Engineer: The target is the cupin type-1 domain of germin-like protein 1-2 from Oryza sativa subsp. japonica.

Target sequence: DAIVQAPSTSNPFGVNSTRATVSAFPGLNTLGLSITRTDLAPGGLNPPHSHPRASELVLVLSGEVMVGFTTAANRLFSKVVREKELFVVPRGLQHFQLNVGAGNASFVAMFDSQSPGLVTPTFALFATQPAMPMEVLAKTFLMGEDEVG

Starting minibinder: SIRIVFPDDPEEEKKIKSIFEDDGFSEFFDETLDSVFDDKSDEEIFFLLAELAKELLKRLRKQ

Co-folded model of the target and the binder:
């Protein structure tokens, strides 16, 4: 029981992700794959993000999870994915997973890269180092500069 | 049987479906997926998923 796990789903998004490592799962180092398990509290959200270097397979282990991706033409394609069902997220596209069921949900994400990358738009705008210039943010969201601060 | 949920994008649906028309893959996919849900330890589940992902993602890249 001394295994340190990522924090529970008690965070604001209701989400927790754990990456499988090669030492725990020797088959993972065979062909450039990576696998994560994600747990979602009711209403939990893995917010919009993308993996620039990988396609993604989402396999729902339990619960009901809405998975959706957006295309470069700003088209949204989403479905509710249930236990034993799989959904494909094309390489590089922004996507999300939302628990739409009454209980906890879990899914596995499988990537065709050992280094899929992660781009989260909210972090890319509001958590950069150095900080995004306030004029850029203000014009992007059509707000006063002191409101984006 | 195919357990993939298809988006409402006909081109993506056709692309994904074509993979399941290939030689023994559909049987491999069904058997492996069923095994994942067959009272396995977490370690066994991840191993089976790695095999599933390897084969499916390889075929998706060829499209």
């Amino acid at each position: 029981d001394a295994i340190v796990q990522a924090p529970s789903t008690s965070n604001p998004f209701g989400v927790n992700s754990t990456r499988a490592t090669v030492s725990a799962f020797p088959g993972l180092n065979t062909l450039g794959l990576s696998i994560t398990r994600t747990d979602l509290a009711p209403g939990g959200l893995n917010p919009p993000h993308s993996h620039p270097r990988a396609s993604e397979l989402v396999l729902v282990l339990s619960g009901e999870v809405m998975v959706g991706f957006t295309t470069a033409a700003n088209r949204l394609f989403s479905k509710v994915v249930r236990e034993k069902e799989l959904f494909v997220v094309p390489r590089g596209l922004q996507h999300f997973q939302l628990n739409v069921g009454a209980g906890n949900a879990s899914f596995v994400a499988m990537f065709d890269s050992q280094s899929p990358g992660l781009v989260t738009p909210t972090f890319a705008l509001f958590a950069t180092q150095p900080a995004m210039p306030m004029e850029v943010l203000a014009k992007t969201f059509l707000m006063g500069e002191d409101e984006v601060g | 049987s195919i357990r993939i949920v298809f988006p409402d994008d006909p081109e993506e649906e056709k692309k994904i479906k074509s993979i399941f028309e290939d030689d023994g893959f559909s049987e491999f996919f069904d058997e492996t997926l069923d095994s994942v849900f067959d009272d396995k330890s977490d370690e066994e589940i991840f191993f089976l998923l790695a095999e599933l992902a390897k084969e499916l993602l390889k075929r998706l890249r060829k499209q």

Analyst: All structures and binding effects discussed here are predicted by computation rather than measured in a laboratory.

Engineer: Does K15R make a better binder, a worse one or an equivalent one?

Analyst: A far better binder, by prediction, so K15R joins the baseline. Binder position 15 lies in the first helix, and both side chains are positively charged. Neither keeps a consistent contact with the target, so the contacts don't explain the gain.

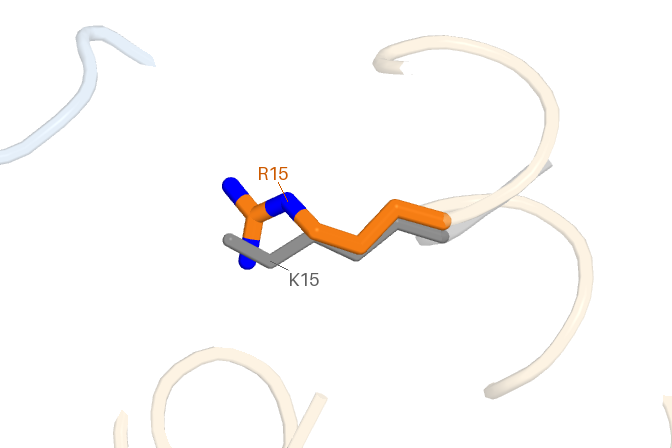
The K15R swap, with the old side chain gray and the new one orange; target residues, blue in close-ups, are too distant to appear here. Only one of the repeated predictions is pictured each time, with dashes for its possible hydrogen bonds; a bond that most other predictions lack is treated as absent in the text.

Engineer: Is binding enhanced by L33M in the binder's second helix?

Analyst: No, predicted binding is essentially unaltered, and the baseline keeps leucine. Leucine rests against L59 on a target strand, and methionine does the same. Either greasy side chain seems able to cover this spot.

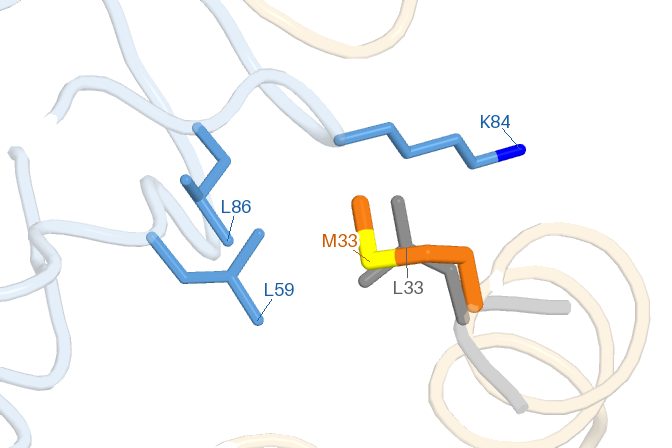
The binder's L33M swap beside target L59, K84 and L86.

Engineer: Does E12D+L56F weaken or strengthen binding?

Analyst: It weakens predicted binding, so neither swap stays. In the first helix, binder E12 grazes target V88 and P90, while the shorter aspartate grazes only P90. In the third, binder L56 lies against target L57 and L86. Phenylalanine keeps those and adds target V88, but binder L60 loses V88 and binder L57 loses target S55. The ring may crowd its neighbours, though this design can't separate the two swaps.

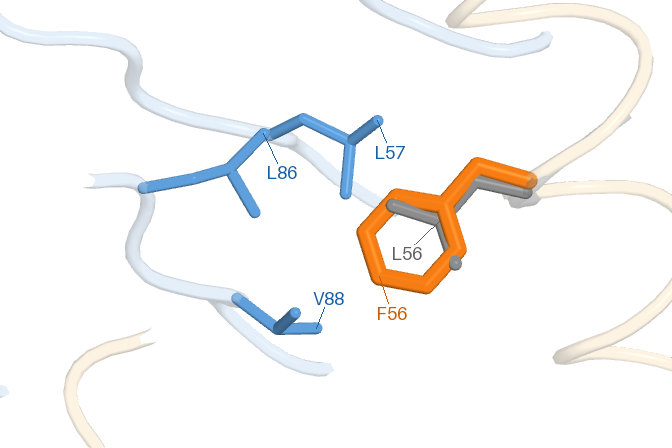
The L56F swap with target L57, L86 and V88.

Engineer: Does F37V+K54V bring about stronger binding than the baseline's?

Analyst: No, modelled binding weakens sharply. In the baseline, F37 on the binder's second helix nestles against target L59, L61 and K84, while K54 on the third only brushes target L31 and L33. This design can't be placed reliably on the target, so its contacts are unknown. Losing the aromatic ring is a plausible cause, but either swap could contribute.

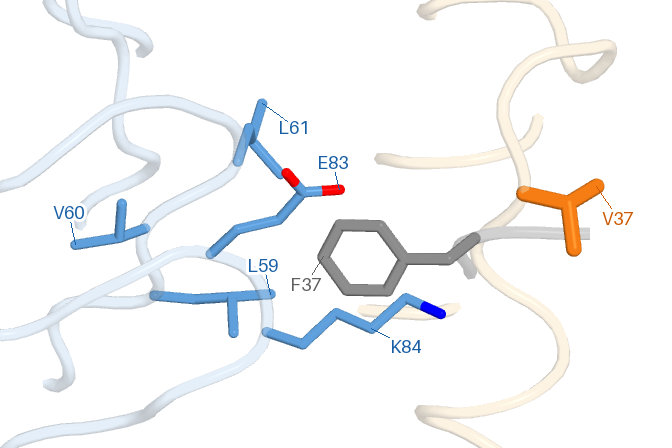
The F37V swap near target L59, L61 and K84.

Engineer: How does the binder's L57K rate: better, worse or equivalent?

Analyst: Far worse, in the prediction. From the third helix, binder L57 fits among target S55, L57, F111 and D112. With lysine, no trustworthy bound arrangement emerges. Target D112 might look like a partner for a positive charge, but the site is partly hydrophobic, and burying a charge there probably costs more than pairing could repay.

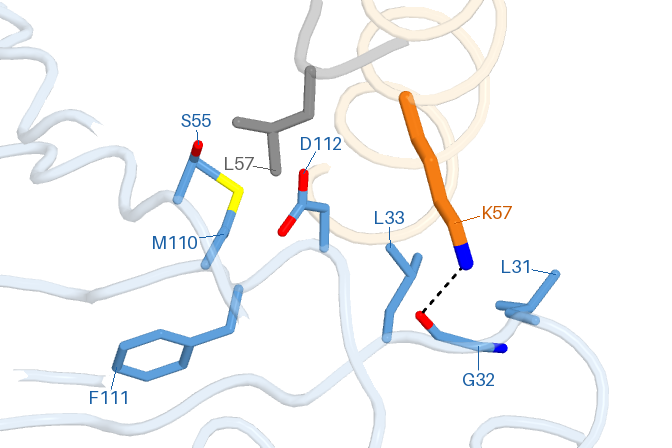
The binder's L57K swap among target L33, S55, M110, F111 and D112.

Engineer: Is binding enhanced by F37V+L57F?

Analyst: No, it is predicted to be diminished. Binder V37 still meets target K84 but no longer reaches L59 or L61. Binder F57 keeps the leucine's partners and adds target L33 and M110, while binder L60 comes away from target V88. The hydrophobic cover lost at 37 may outweigh anything gained at 57, or the new ring may itself fit poorly.

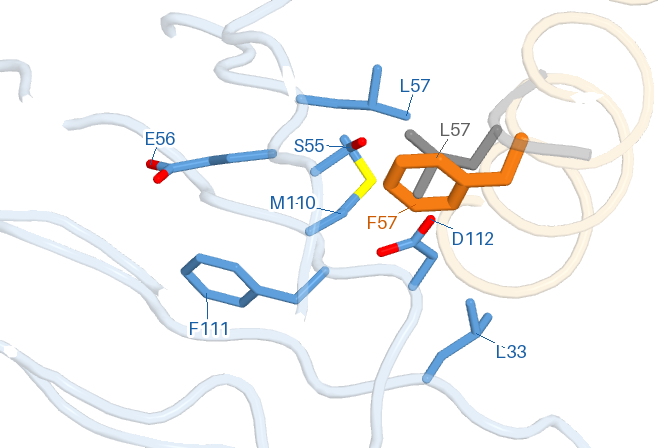
The binder's L57F swap with target L33, S55, L57, M110, F111 and D112.

Engineer: Does I45S weaken or strengthen binding?

Analyst: Neither; computed binding is about steady, and the baseline keeps isoleucine. Binder I45, in the third helix, leans on I3 in the target's N-terminal loop. The small, polar serine has no lasting target contact, which suggests that this particular hydrophobic touch contributes little.

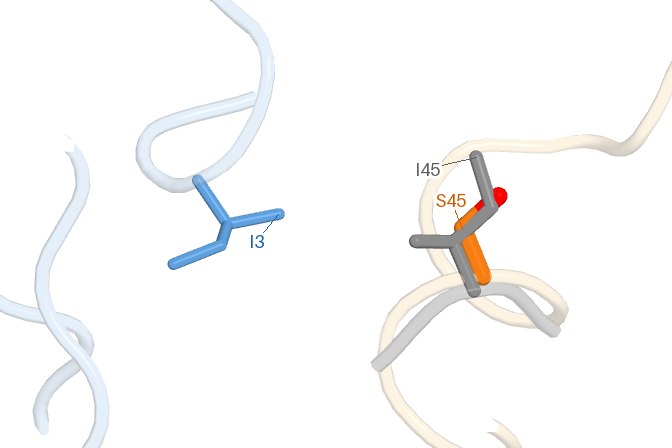
The I45S swap next to target I3.

Engineer: Does F37L give stronger binding than the baseline?

Analyst: No, predicted binding becomes much weaker. The binder's phenylalanine spans target L59, L61 and K84, whereas the leucine design has no dependable placement to inspect. This swap stands alone, so it isolates position 37. Being hydrophobic is evidently not enough here, and the patch probably suits the ring's reach and flat face.

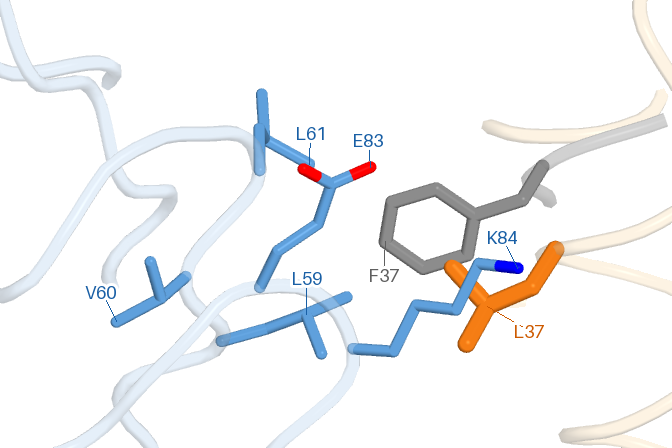
The F37L swap facing target L59, L61 and K84.

Engineer: Evaluate V5R+D8F: better binder, worse binder or equivalent?

Analyst: A far worse binder, as modelled. Both positions are in the binder's opening loop. V5 sits among target K79, V81, E85 and F87 and forms a backbone hydrogen bond with target L86, while binder D8 makes a salt bridge to target K79. The new complex is too uncertain to read. Arginine brings bulk and charge to a snug site, and phenylalanine can't form the salt bridge, so either could be responsible.

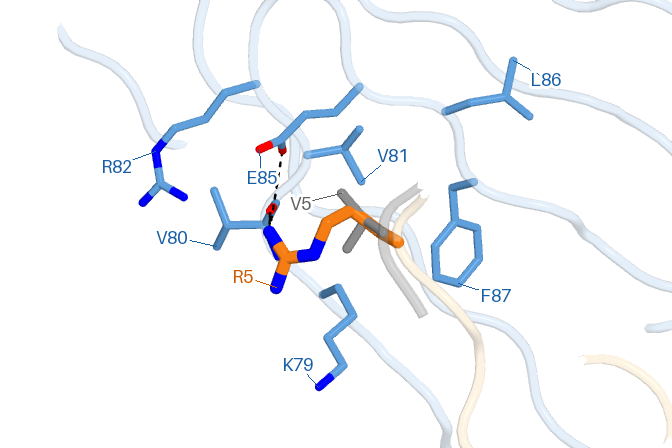
The V5R swap with target K79, V81, E85, L86 and F87.

Engineer: Does K54A enhance binding?

Analyst: No, expected binding hardly changes, and the swap isn't carried forward. Binder K54 skims target L31 and L33, and alanine skims only L33. Binder L57 also loses target S55, with no evident penalty. The lysine seems dispensable, which fits F37V being the main problem in F37V+K54V, although valine at 54 could behave differently from alanine.

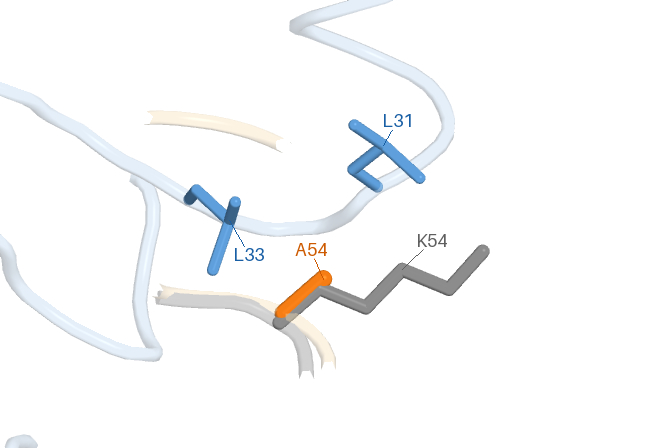
The K54A swap near target L31 and L33.

Engineer: Is binding weakened or strengthened by D9E+L57R?

Analyst: Greatly weakened, according to the prediction. In the baseline, D9 in the binder's opening loop lies against target F77, and binder L57 occupies the site lined by target S55, L57, F111 and D112. There is no reliable picture of the replacements' contacts. Glutamate preserves the charge at 9, while arginine introduces one at 57. That echoes L57K and makes arginine the likelier cause, without clearing D9E.

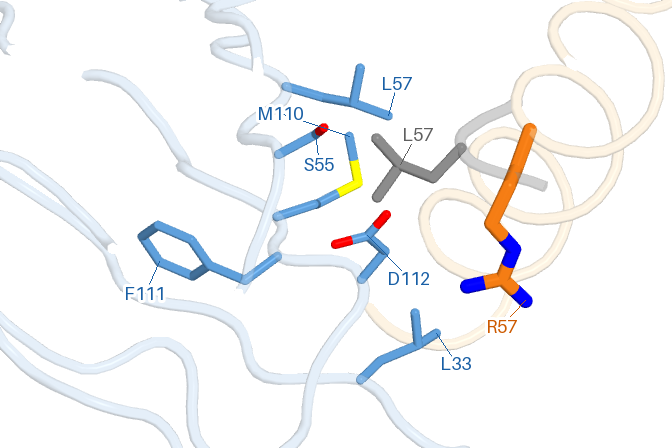
The binder's L57R swap among target S55, L57, F111 and D112.

Engineer: Does K54W+L56Y bind more strongly than the baseline?

Analyst: No, computed binding falls steeply. Binder K54 has only glancing contact with target L31 and L33, and binder L56 presses on target L57 and L86. With both enlarged, the binder's position on the target is unresolved. Tryptophan may be too bulky, or tyrosine may push a ring and a polar hydroxyl against the target's leucines; their effects can't be separated.

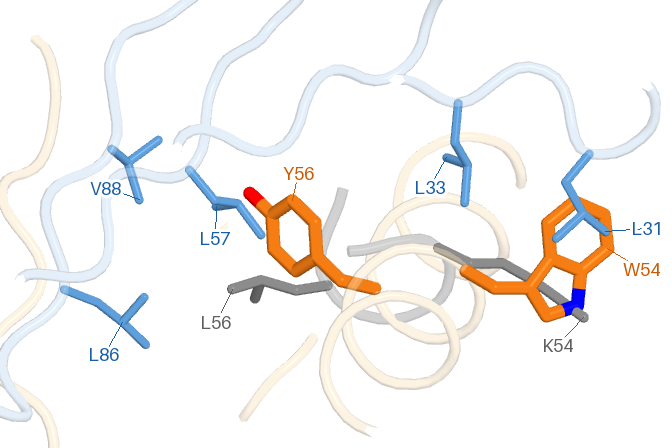
The K54W+L56Y swaps with target L31, L33, L57, L86 and V88.

Engineer: Is the A53M design better, worse or equivalent?

Analyst: Its predicted binding is far worse. Binder A53, in the third helix, sits against target M110, and methionine also reaches target L33. Elsewhere, binder R3 gains a salt bridge to target E85 and binder D8 meets target F77. However, binder V5, D9 and L57 lose target V81, F77 and S55, respectively. Alanine probably lets the helix lie close, while a longer side chain disturbs the fit across the interface.

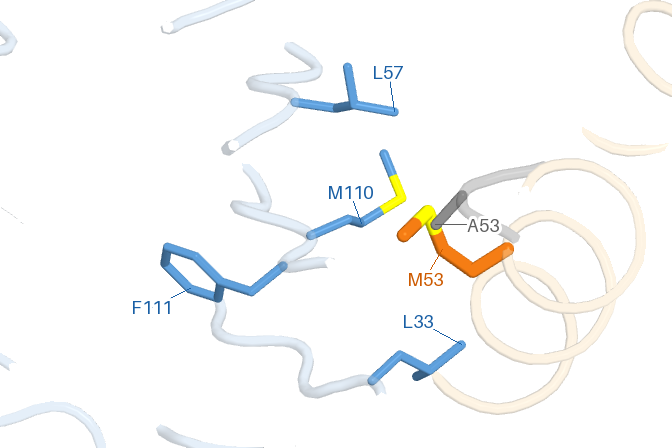
The A53M swap beside target L33, L57, M110 and F111.

Engineer: Is binding enhanced by E13V+F46I?

Analyst: Yes, predicted binding is enhanced, and both swaps join K15R in the baseline. In the third helix, binder F46 contacts target A20, F25 and I35. Isoleucine keeps F25 and trades the others for target I3, while binder L49 picks up target I35. The smaller, branched side chain may let the helix settle better. Position 13, in the binder's first helix, has no persistent target contact before or after, but valine could act indirectly, so the credit belongs to the pair.

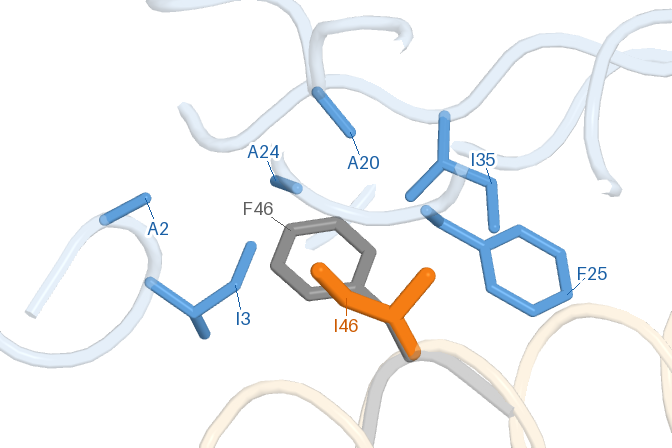
The F46I swap with target I3, A20, F25 and I35.

Engineer: Does E12D alone weaken or strengthen binding on this new baseline?

Analyst: It weakens modelled binding severely. Binder E12 lightly touches target V88 and P90, and aspartate retains only the touch on P90. Binder I46 gains target L28 and I35, but binder V5, L49 and L56 lose target F87, I35 and L86, respectively. The faint local contacts don't explain so large a drop; the shorter side chain may alter how the binder sits. This also cautions against blaming phenylalanine alone for E12D+L56F.

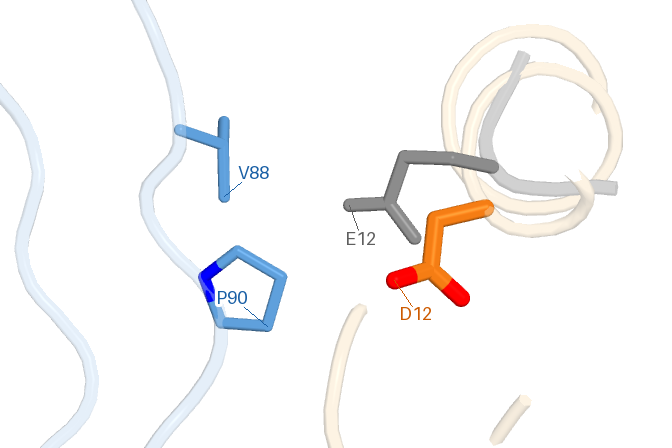
The E12D swap near target V88 and P90.

Engineer: Does R3K+I4V bring about stronger binding than the baseline's?

Analyst: No, binding is expected to be far weaker. In the opening loop, binder position 3 keeps its backbone hydrogen bond to target L86. Binder I4 rests firmly on that same leucine, whereas the shorter valine scarcely reaches it. Target I35 also passes from binder L49 to I46. Thinner packing on L86 may matter, though neither of these conservative swaps is isolated.

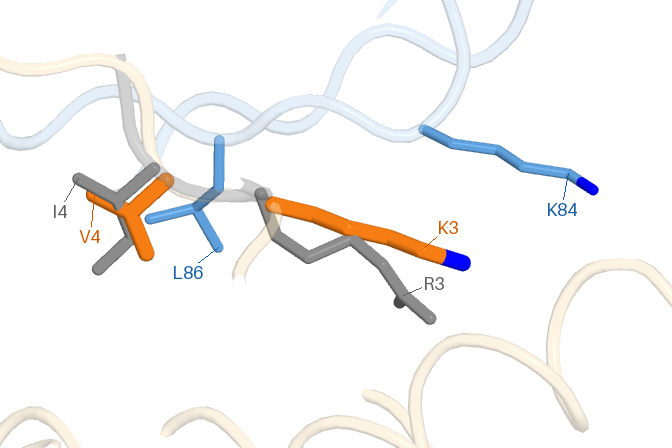
The R3K+I4V swaps alongside target K84 and L86.

Engineer: Evaluate A53M+L56F: better, worse or equivalent?

Analyst: A much worse binder, by prediction. Binder M53 adds target L33 and L57 to the alanine's contact with M110, while binder F56 keeps target L57 but loses L86. The whole binder shifts: its K54 and L57 settle against target L31 and L33, and its I4, V5 and D9 lose their packing with target L86, V81 and F77, respectively. As with A53M alone, extra bulk on the helix seems to unsettle the opening loop.

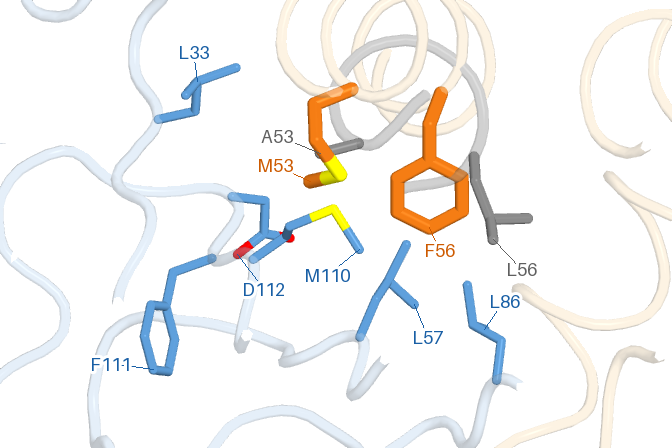
The A53M+L56F swaps with target L33, L57, L86 and M110.

Engineer: Which design is best overall?

Analyst: The one carrying E13V+K15R+F46I. It is predicted to bind far better than the starting design, and its interface is modelled with confidence.

Final sequence: SIRIVFPDDPEEVKRIKSIFEDDGFSEFFDETLDSVFDDKSDEEIIFLLAELAKELLKRLRKQ

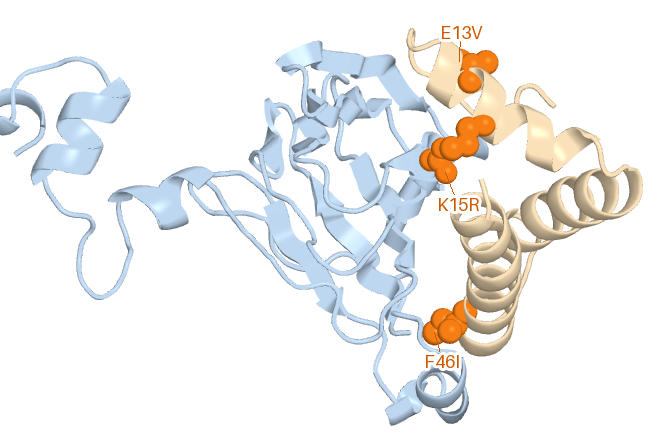
The whole final complex, with the target pale blue, the binder pale orange and the E13V+K15R+F46I side chains as orange spheres.

Engineer: What does this target want from a binder?

Analyst: The predictions favor close hydrophobic packing across the target's strands, together with backbone hydrogen bonds from binder R3 and V5 to target L86. In that opening loop, binder I4 covers target L86, compact V5 fits by target V81 and F87, and P7 meets target F69, F77 and F87. Salt bridges join binder D8 to target K79 and binder R61 to target D112, though their worth is never isolated.

On the binder's helices, the predictions favor phenylalanine at 37 over target L59 and L61, a small alanine at 53 against target M110, and leucines at 56 and 57 around target L57. They also favor isoleucine at binder 46, by target I3 and F25, paired with valine at 13, and arginine at 15 for reasons the contacts don't reveal. The binder tolerates L33M, I45S and K54A individually.

They argue against positive charge at binder 57, extra bulk at 53, losing the ring at 37 and shortening E12. Aromatic side chains at 56 and swaps in the opening loop also fare poorly, though they appear only in combinations. On this surface, added contacts need not improve predicted binding, and even a conservative swap can cost a great deal.